# A helical minibinder for a streptococcal bacteriocin immunity protein

The starting design is a minibinder of 91 residues whose helices lie against a largely helical surface of its target, the bacteriocin immunity protein of Streptococcus cuniculipharyngis.

Target sequence: MCLTIDKEDKLMTEQENIRQVLADPKVQAKPKLSQLFSVALTRLDTEQASQVMPSLMYDISLYLTLNHYTAPKSVLDFAQTYQKTYHQARGIGSALRMLAQSLTSLK

Starting design: SNNLFDALEYVYEHGDDTMKLAVELFEDAVVRAAGRKDLTEEERREARAEIRRRLKGLRDFVYDHSKEFGLSKGDRDRILDALAEAAEEFD

The two are predicted to dock like this:
């Protein structure tokens, strides 16, 4: 996995990015969103980003799916940023193959 | 390619940043579910249900955005039908 490199003097850690989302009043007003980011921030105290961030992104993706991809801009920006970082370069064909594998695994 | 693949590719290639994100997040959810080996029957049922919910959520998202992004009625209907048909496979 390669990180998308912003300007080095403007790079933010995962913790700093999560704190920015938690600082958004629109996120603070949504306890489910606030909880997802707070739990991830706490986990980063003792766990590697490579362990925490995929779990956070999964939780965000489920929230978005259930909410018509409507969320505070800070959350959408966070998801777009980290989708590029923690998403393997998987094309649409990969999704089709995974659906076929899922059907096979369920027989 | 089947109809689902064609629909996802269309949404990804012609959609705005949020639509592209929606497709990428769906792909990750499928890869994550399929990467789990030796699922119990209950876990398999839950994975199928999650995939079904995500397909319906993506269909609803495409429906909500079709007017805003100038999709033709024919293209919209083809995409919506493909997503609904795929979701039926996990019913």
């Amino acid at each position: 996995m390669c990180l998308t490199i912003d300007k080095e003097d403007k790079l933010m850690t995962e913790q700093e990015n999560i704190r920015q989302v938690l600082a958004d009043p629109k996120v603070q007003a949504k306890p489910k969103l606030s909880q997802l980011f707070s739990v991830a921030l706490t986990r980063l105290d003792t766990e590697q980003a490579s362990q925490v961030m995929p779990s956070l992104m999964y939780d965000i993706s489920l929230y978005l799916t259930l909410n018509h991809y409507t969320a505070p801009k800070s959350v959408l920006d966070f998801a777009q940023t980290y989708q590029k970082t923690y998403h393997q370069a998987r094309g649409i064909g990969s999704a089709l193959r995974m659906l076929a594998q899922s059907l096979t695994s369920l027989k | 390619s089947n109809n689902l693949f064609d629909a996802l590719e269309y949404v990804y290639e012609h959609g705005d940043d949020t639509m592209k994100l929606a497709v990428e997040l769906f792909e990750d959810a499928v890869v994550r579910a399929a990467g789990r080996k030796d699922l119990t029957e209950e876990e398999r049922r839950e994975a199928r249900a999650e995939i079904r919910r995500r397909l319906k959520g993506l269909r609803d998202f495409v429906y909500d955005h079709s007017k805003e992004f100038g999709l033709s009625k024919g293209d919209r209907d083809r995409i919506l039908d493909a997503l609904a048909e795929a979701a039926e496979e996990f019913d």

The binder's helix 2 runs through the middle of the interface, past target Tyr58, Gln83 and Leu99. Helix 3 forms hydrogen bonds along the target's stretch from Tyr58 to His68, while helices 1 and 4 meet Ile92, Leu96 and Leu103 on the target's C-terminal helix.

All structures and changes in binding here come from prediction, not measurement. Each mutant is built from the template, the best design so far, and replaces it only by improving on it. Swaps always refer to binder residues.

## Helix 2 and the surface around target Gln83

The first mutant carries T18I, replacing a threonine that grazes target Tyr69 and Gln80. Relative to the template, the swap is predicted to benefit binding, and it is kept. Ile18 rests against target Leu76, so the larger, nonpolar side chain probably reaches a hydrophobic spot that threonine misses.

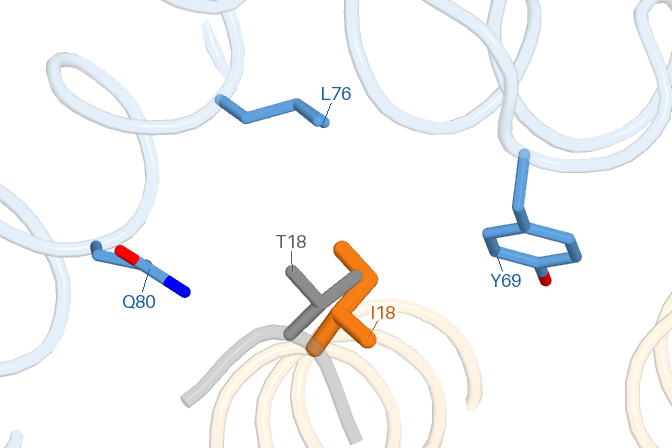
T18I near target Tyr69, Leu76 and Gln80, with the old side chain gray, the new one orange and target residues blue. The close-ups each come from a single predicted structure, whose polar contacts are dashed; the text counts only contacts that most of the models share.

E24L replaces a glutamate in light contact with target Gln83. Between template and mutant, neither is predicted to bind better, so the template stands. Leu24 only brushes target Gln83 and Ala95, apparently burying too little surface to matter.

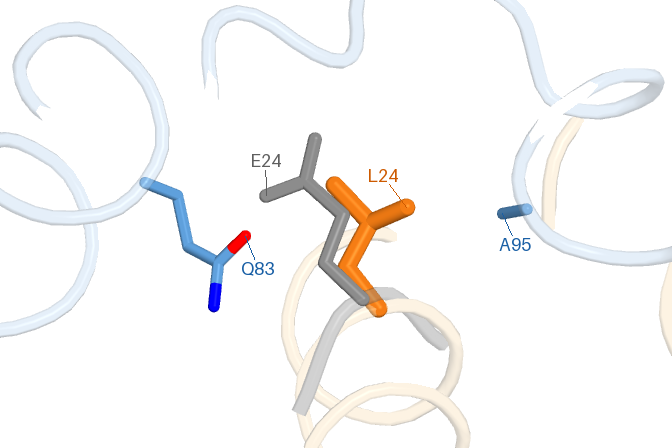
E24L beside target Gln83 and Ala95.

L8I, D17E and D28R come together. Leu8 lies against target Leu96, Asp17 skims target Gln80, and Asp28 has a hydrogen bond to target Gln83 and a salt bridge to target Arg90. This mutant is predicted to bind far more weakly than the template. It cannot be placed reliably on the target, so repulsion between the new arginine and target Arg90 is only a conjecture.

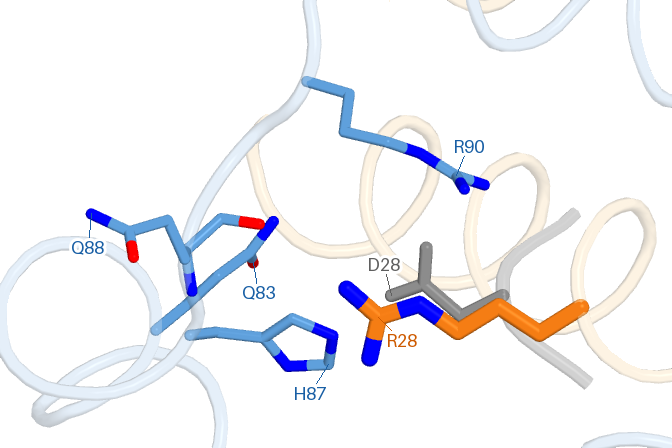
D28R among target Gln83, His87, Gln88 and Arg90.

## Helix 3 at target Thr65

G57A adds a methyl group where glycine hardly reaches target Thr65 and Tyr69. The swap is expected to improve binding and joins the template. Ala57 sits against target Thr65, plausibly filling a small gap while also steadying the helix, since alanine favors helices more than glycine does.

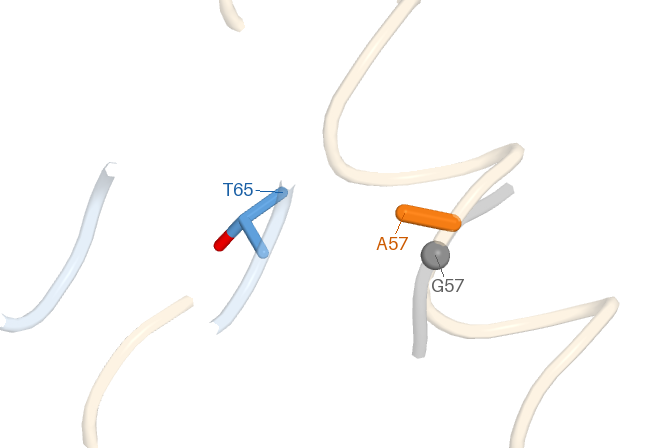
G57A opposite target Thr65.

## The target's C-terminal helix and Tyr58

F5I and F90M replace two rings: Phe5 contacts target Leu96, Leu99 and Ala100, and Phe90 contacts target Leu103, Leu106 and Lys107. Neither mutant nor template emerges as the better predicted binder, and the pair is set aside. Ile5 keeps the same partners and Met90 keeps all but Leu106, suggesting that other hydrophobic side chains can serve here.

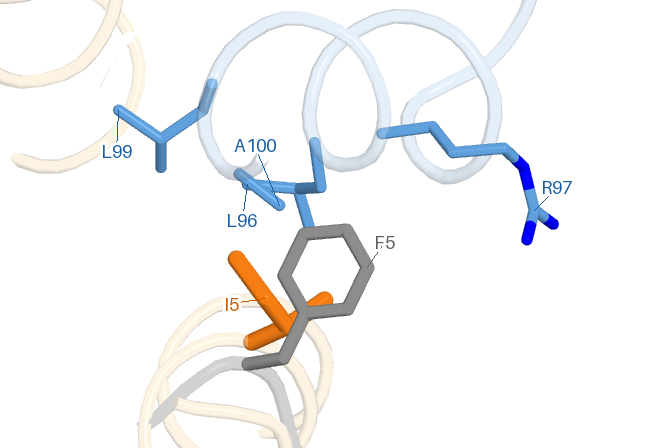
F5I near target Leu96, Leu99 and Ala100.

F5I returns with E24N and E27I. Glu24 lies against target Gln83 and His87, while Glu27 only grazes target His87, Ala95, Leu96 and Leu99. This mutant is computed to bind more strongly and becomes the template. Ile27 nestles against target Ala95, Leu96 and Leu99, Asn24 retains target Gln83, and Ile5 keeps the ring's partners. Trading a charge for hydrocarbon beside a nonpolar patch is an attractive explanation, although E27I is never tested alone.

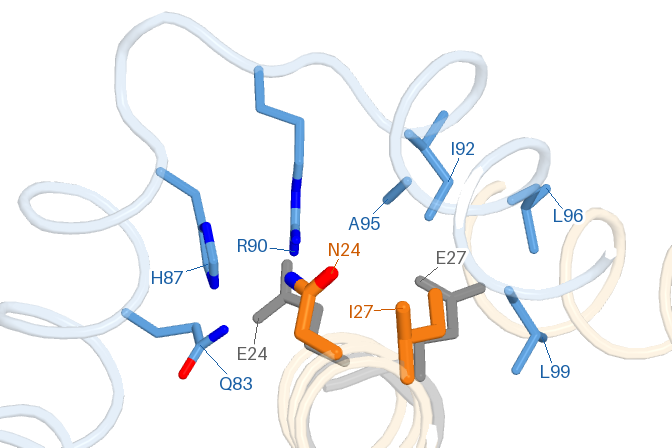
E27I and E24N, with target Gln83, His87, Ala95, Leu96 and Leu99.

A33I and A86E enlarge two alanines that have no lasting contact with the target. Together they are predicted to benefit binding, and both are carried forward. Ile33 meets target Tyr58, which also gains a hydrogen bond from binder Arg36, and Glu86 forms a salt bridge with target Lys107. Either swap, or both, could account for the gain.

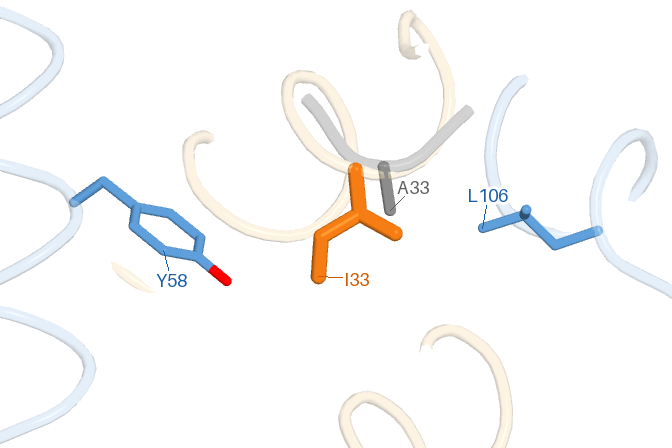
A33I with target Tyr58 and Leu106.

The next mutant combines D17N, R44K and F90H. Asp17 brushes target Gln80 and Lys84, Arg44 hydrogen-bonds to the backbone of target Ser105 and Leu106, and Phe90 covers target Leu103, Leu106 and Lys107. Of the two designs, the template is the better predicted binder. Lys44 still touches target Leu106 but lacks the backbone bonds, His90 finds no stable partner, and the salt bridge of binder Glu86 disappears. The hold on the target's C-terminus probably loosens.

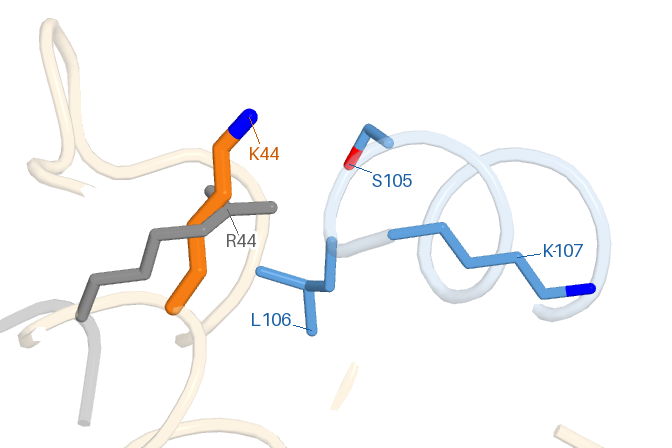
R44K beside target Ser105, Leu106 and Lys107.

## The surface around target Ser61

R54T shortens an arginine that hydrogen-bonds to target Ser61 and lies along target Leu62 and Thr65. The mutant is predicted to bind much more weakly than the template. Thr54 touches target Thr65 and Leu66, but the bond to Ser61 is gone, as is the one between binder Asp28 and target Gln83. Arginine's long reach may therefore help seat the neighboring helix too.

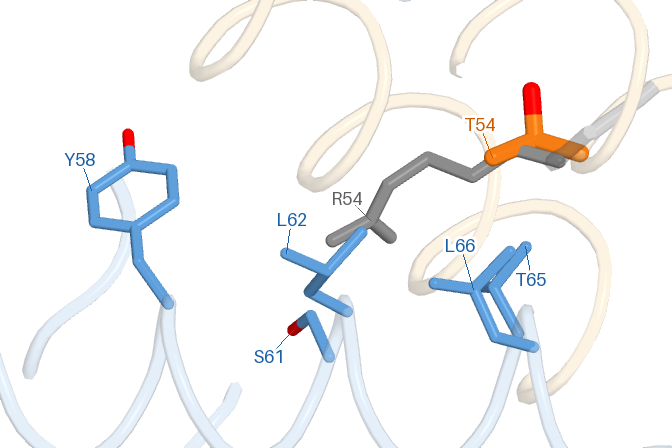
R54T facing target Ser61, Leu62, Thr65 and Leu66.

V30H, I33L and R54L alter the same arginine, along with Val30, which touches target Leu99 and Leu103, and Ile33, which touches target Tyr58. The combination is expected to be highly detrimental to binding. His30 keeps only target Leu99, Leu54 keeps only target Thr65, and Leu33 loses steady contact. The missing arginine could suffice as a reason, though a polar ring among leucines may add to the cost.

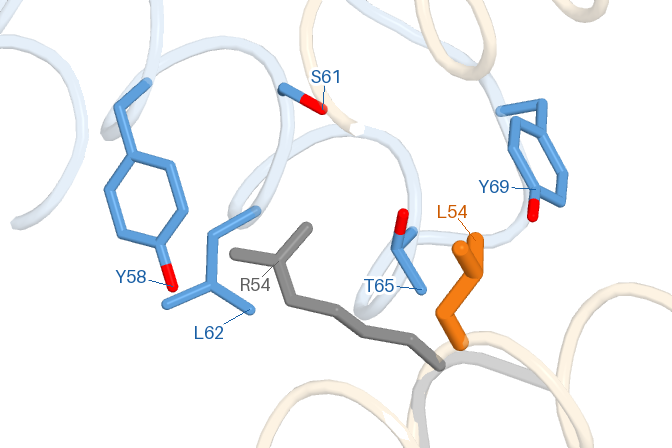
R54L near target Tyr58, Ser61, Leu62 and Thr65.

N24H, L25S and E50L follow. Asn24 skims target Gln83, Arg90 and Ile92, Leu25 fits against target Ser61 and Gln83, and Glu50 hydrogen-bonds to target Tyr58. The better predicted binder is the template, by a wide margin. His24 gains a hydrogen bond to target His87 and the Ser25 backbone bonds to target Ser61, but target Tyr58 loses its bonds from binder positions 36 and 50. The new polar contacts seem unable to offset that loss and the missing bulk of Leu25.

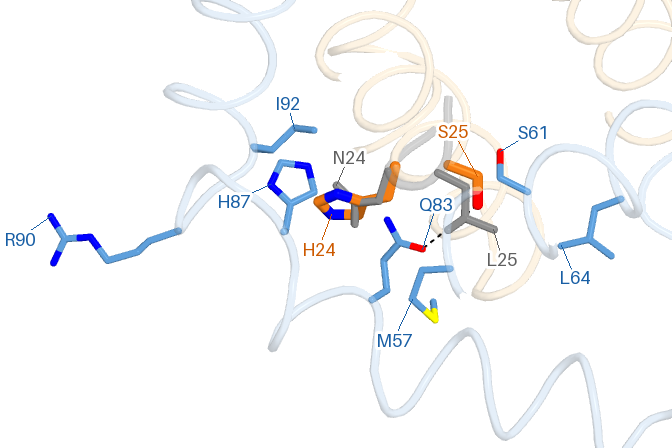
N24H and L25S, with target Ser61, Gln83 and His87.

## Target Tyr69, Lys107 and Arg90

L58K and E86L change binder Leu58, which just reaches target Tyr69, and Glu86, the partner of target Lys107. This mutant is computed to bind far more weakly than the template. No dependable model of the complex emerges, so contacts cannot explain the result. Leucine cannot form the salt bridge, and lysine might disturb the binder's own packing.

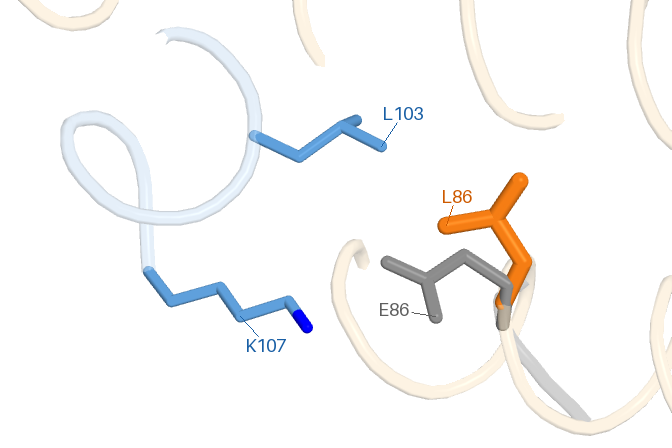
E86L laid onto the template's pose, near target Leu103 and Lys107.

L58Y changes only the leucine near target Tyr69. Relative to the template, it is predicted to harm binding. The new tyrosine makes fuller contact with target Tyr69, but binder Leu25 and Phe26 lose their packing against target Ser61 and Leu99, respectively. The ring may nudge helix 2 out of place.

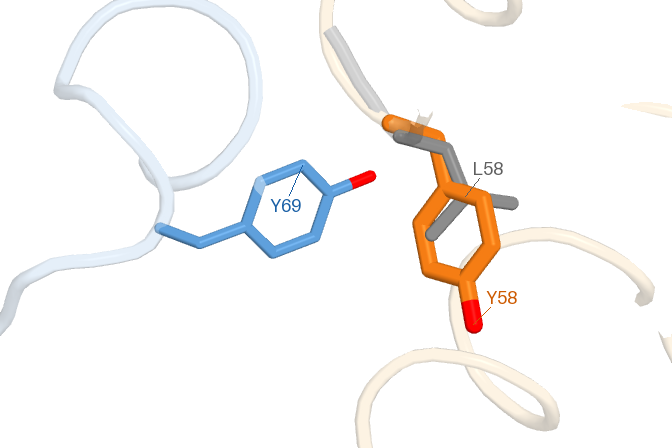
L58Y beside target Tyr69.

D28V and R48Y remove two charges: Asp28 pairs with target Gln83 and Arg90, and Arg48 hydrogen-bonds to the backbone of target Leu106. Of the two designs, the template is expected to bind far better. Val28 rests against target Tyr86 and Tyr48 against target Leu106, but the original polar bonds are lost. Both mutants lacking Asp28 fare badly, which suggests that it matters, although neither isolates it.

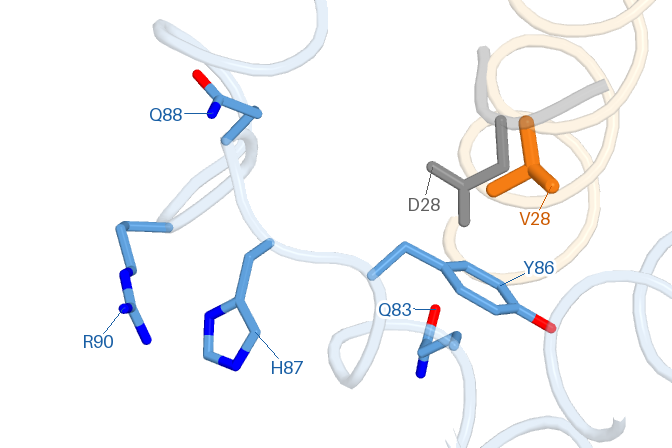
D28V among target Gln83, Tyr86 and Arg90.

## The edges of the interface

Y12L and E89A replace Tyr12, which contacts target Ile92, and Glu89, which contacts target Lys107. The mutant is predicted to bind about as strongly as the template and is not adopted. Leu12 reaches both target Ile92 and Leu96, while Ala89 scarcely meets the lysine. The effects may be small, or they may cancel.

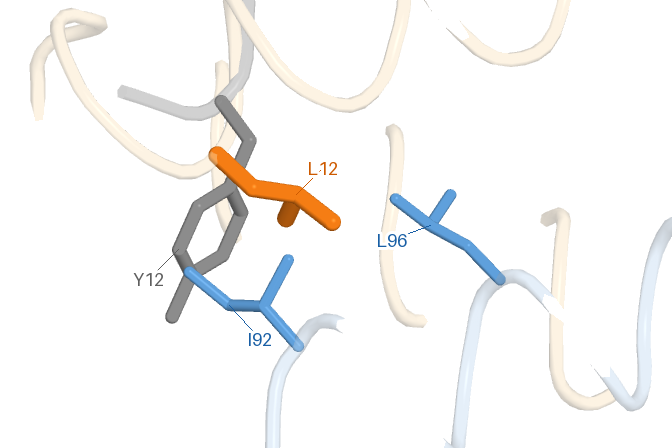
Y12L with target Ile92 and Leu96.

L58W puts tryptophan in place of the leucine that grazes target Tyr69. The swap is modelled as detrimental to binding. Trp58 both lies against that tyrosine and hydrogen-bonds to it, so the contacts do not explain the decline. As with L58Y, a bulky ring may fit poorly among the binder's own helices.

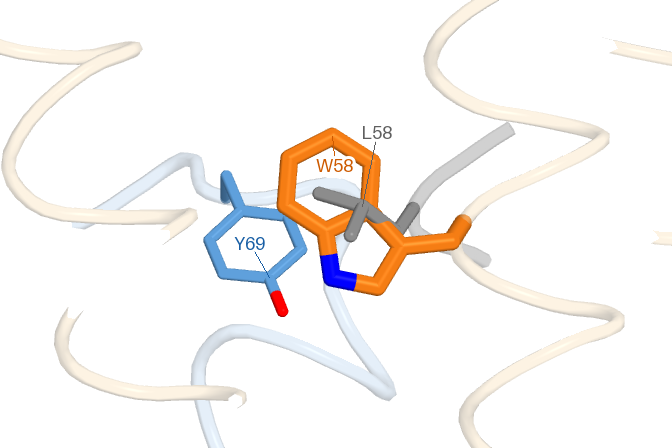
L58W beside target Tyr69.

R53Q replaces an arginine in glancing contact with target Thr65. Neither design is the better predicted binder, and the template stays. Gln53 only skims target Thr65 and Leu66, so this position seems peripheral, unlike its neighbor Arg54.

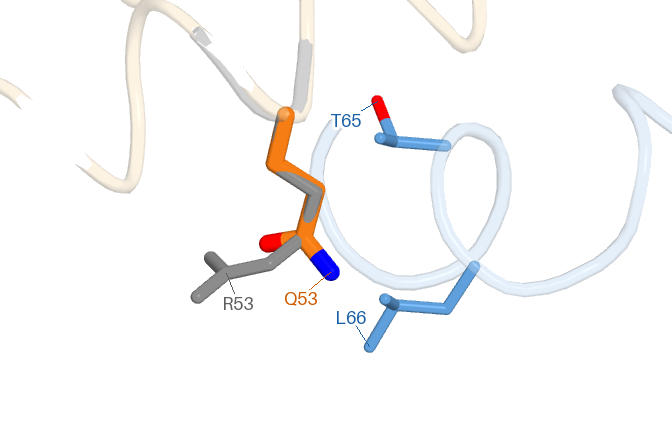
R53Q near target Thr65 and Leu66.

## The whole interface

The best design carries F5I, T18I, E24N, E27I, A33I, G57A and A86E. It is predicted to bind far better than the starting design, and its interface is modelled with confidence.

Final design: SNNLIDALEYVYEHGDDIMKLAVNLFIDAVVRIAGRKDLTEEERREARAEIRRRLKALRDFVYDHSKEFGLSKGDRDRILDALAEEAEEFD

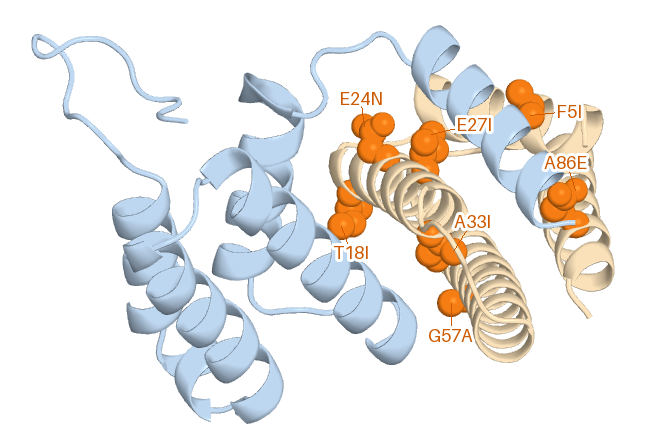
The final complex, with the target pale blue, the binder pale orange and side chains that differ from the start as orange spheres.

The predictions favor a binder that covers the target's C-terminal helix with hydrophobic side chains at binder positions 5, 27, 30 and 90. They also favor modest nonpolar additions: Ile18 against target Leu76 and Ala57 against target Thr65 each help alone. Ile33 against target Tyr58 helps when introduced with Glu86, which faces target Lys107.

Among the binder's polar residues, Arg54 at target Ser61 has the clearest support. Combined swaps also argue for keeping an acid at 28 opposite target Gln83 and Arg90, arginines at 44 and 48 for the target's terminal backbone, and both the bulk of Leu25 and the hydrogen bond of Glu50. The predictions discourage trading these polar links for nonpolar contact, and they disfavor large aromatic rings at binder position 58, even though such rings touch the target more fully than leucine does.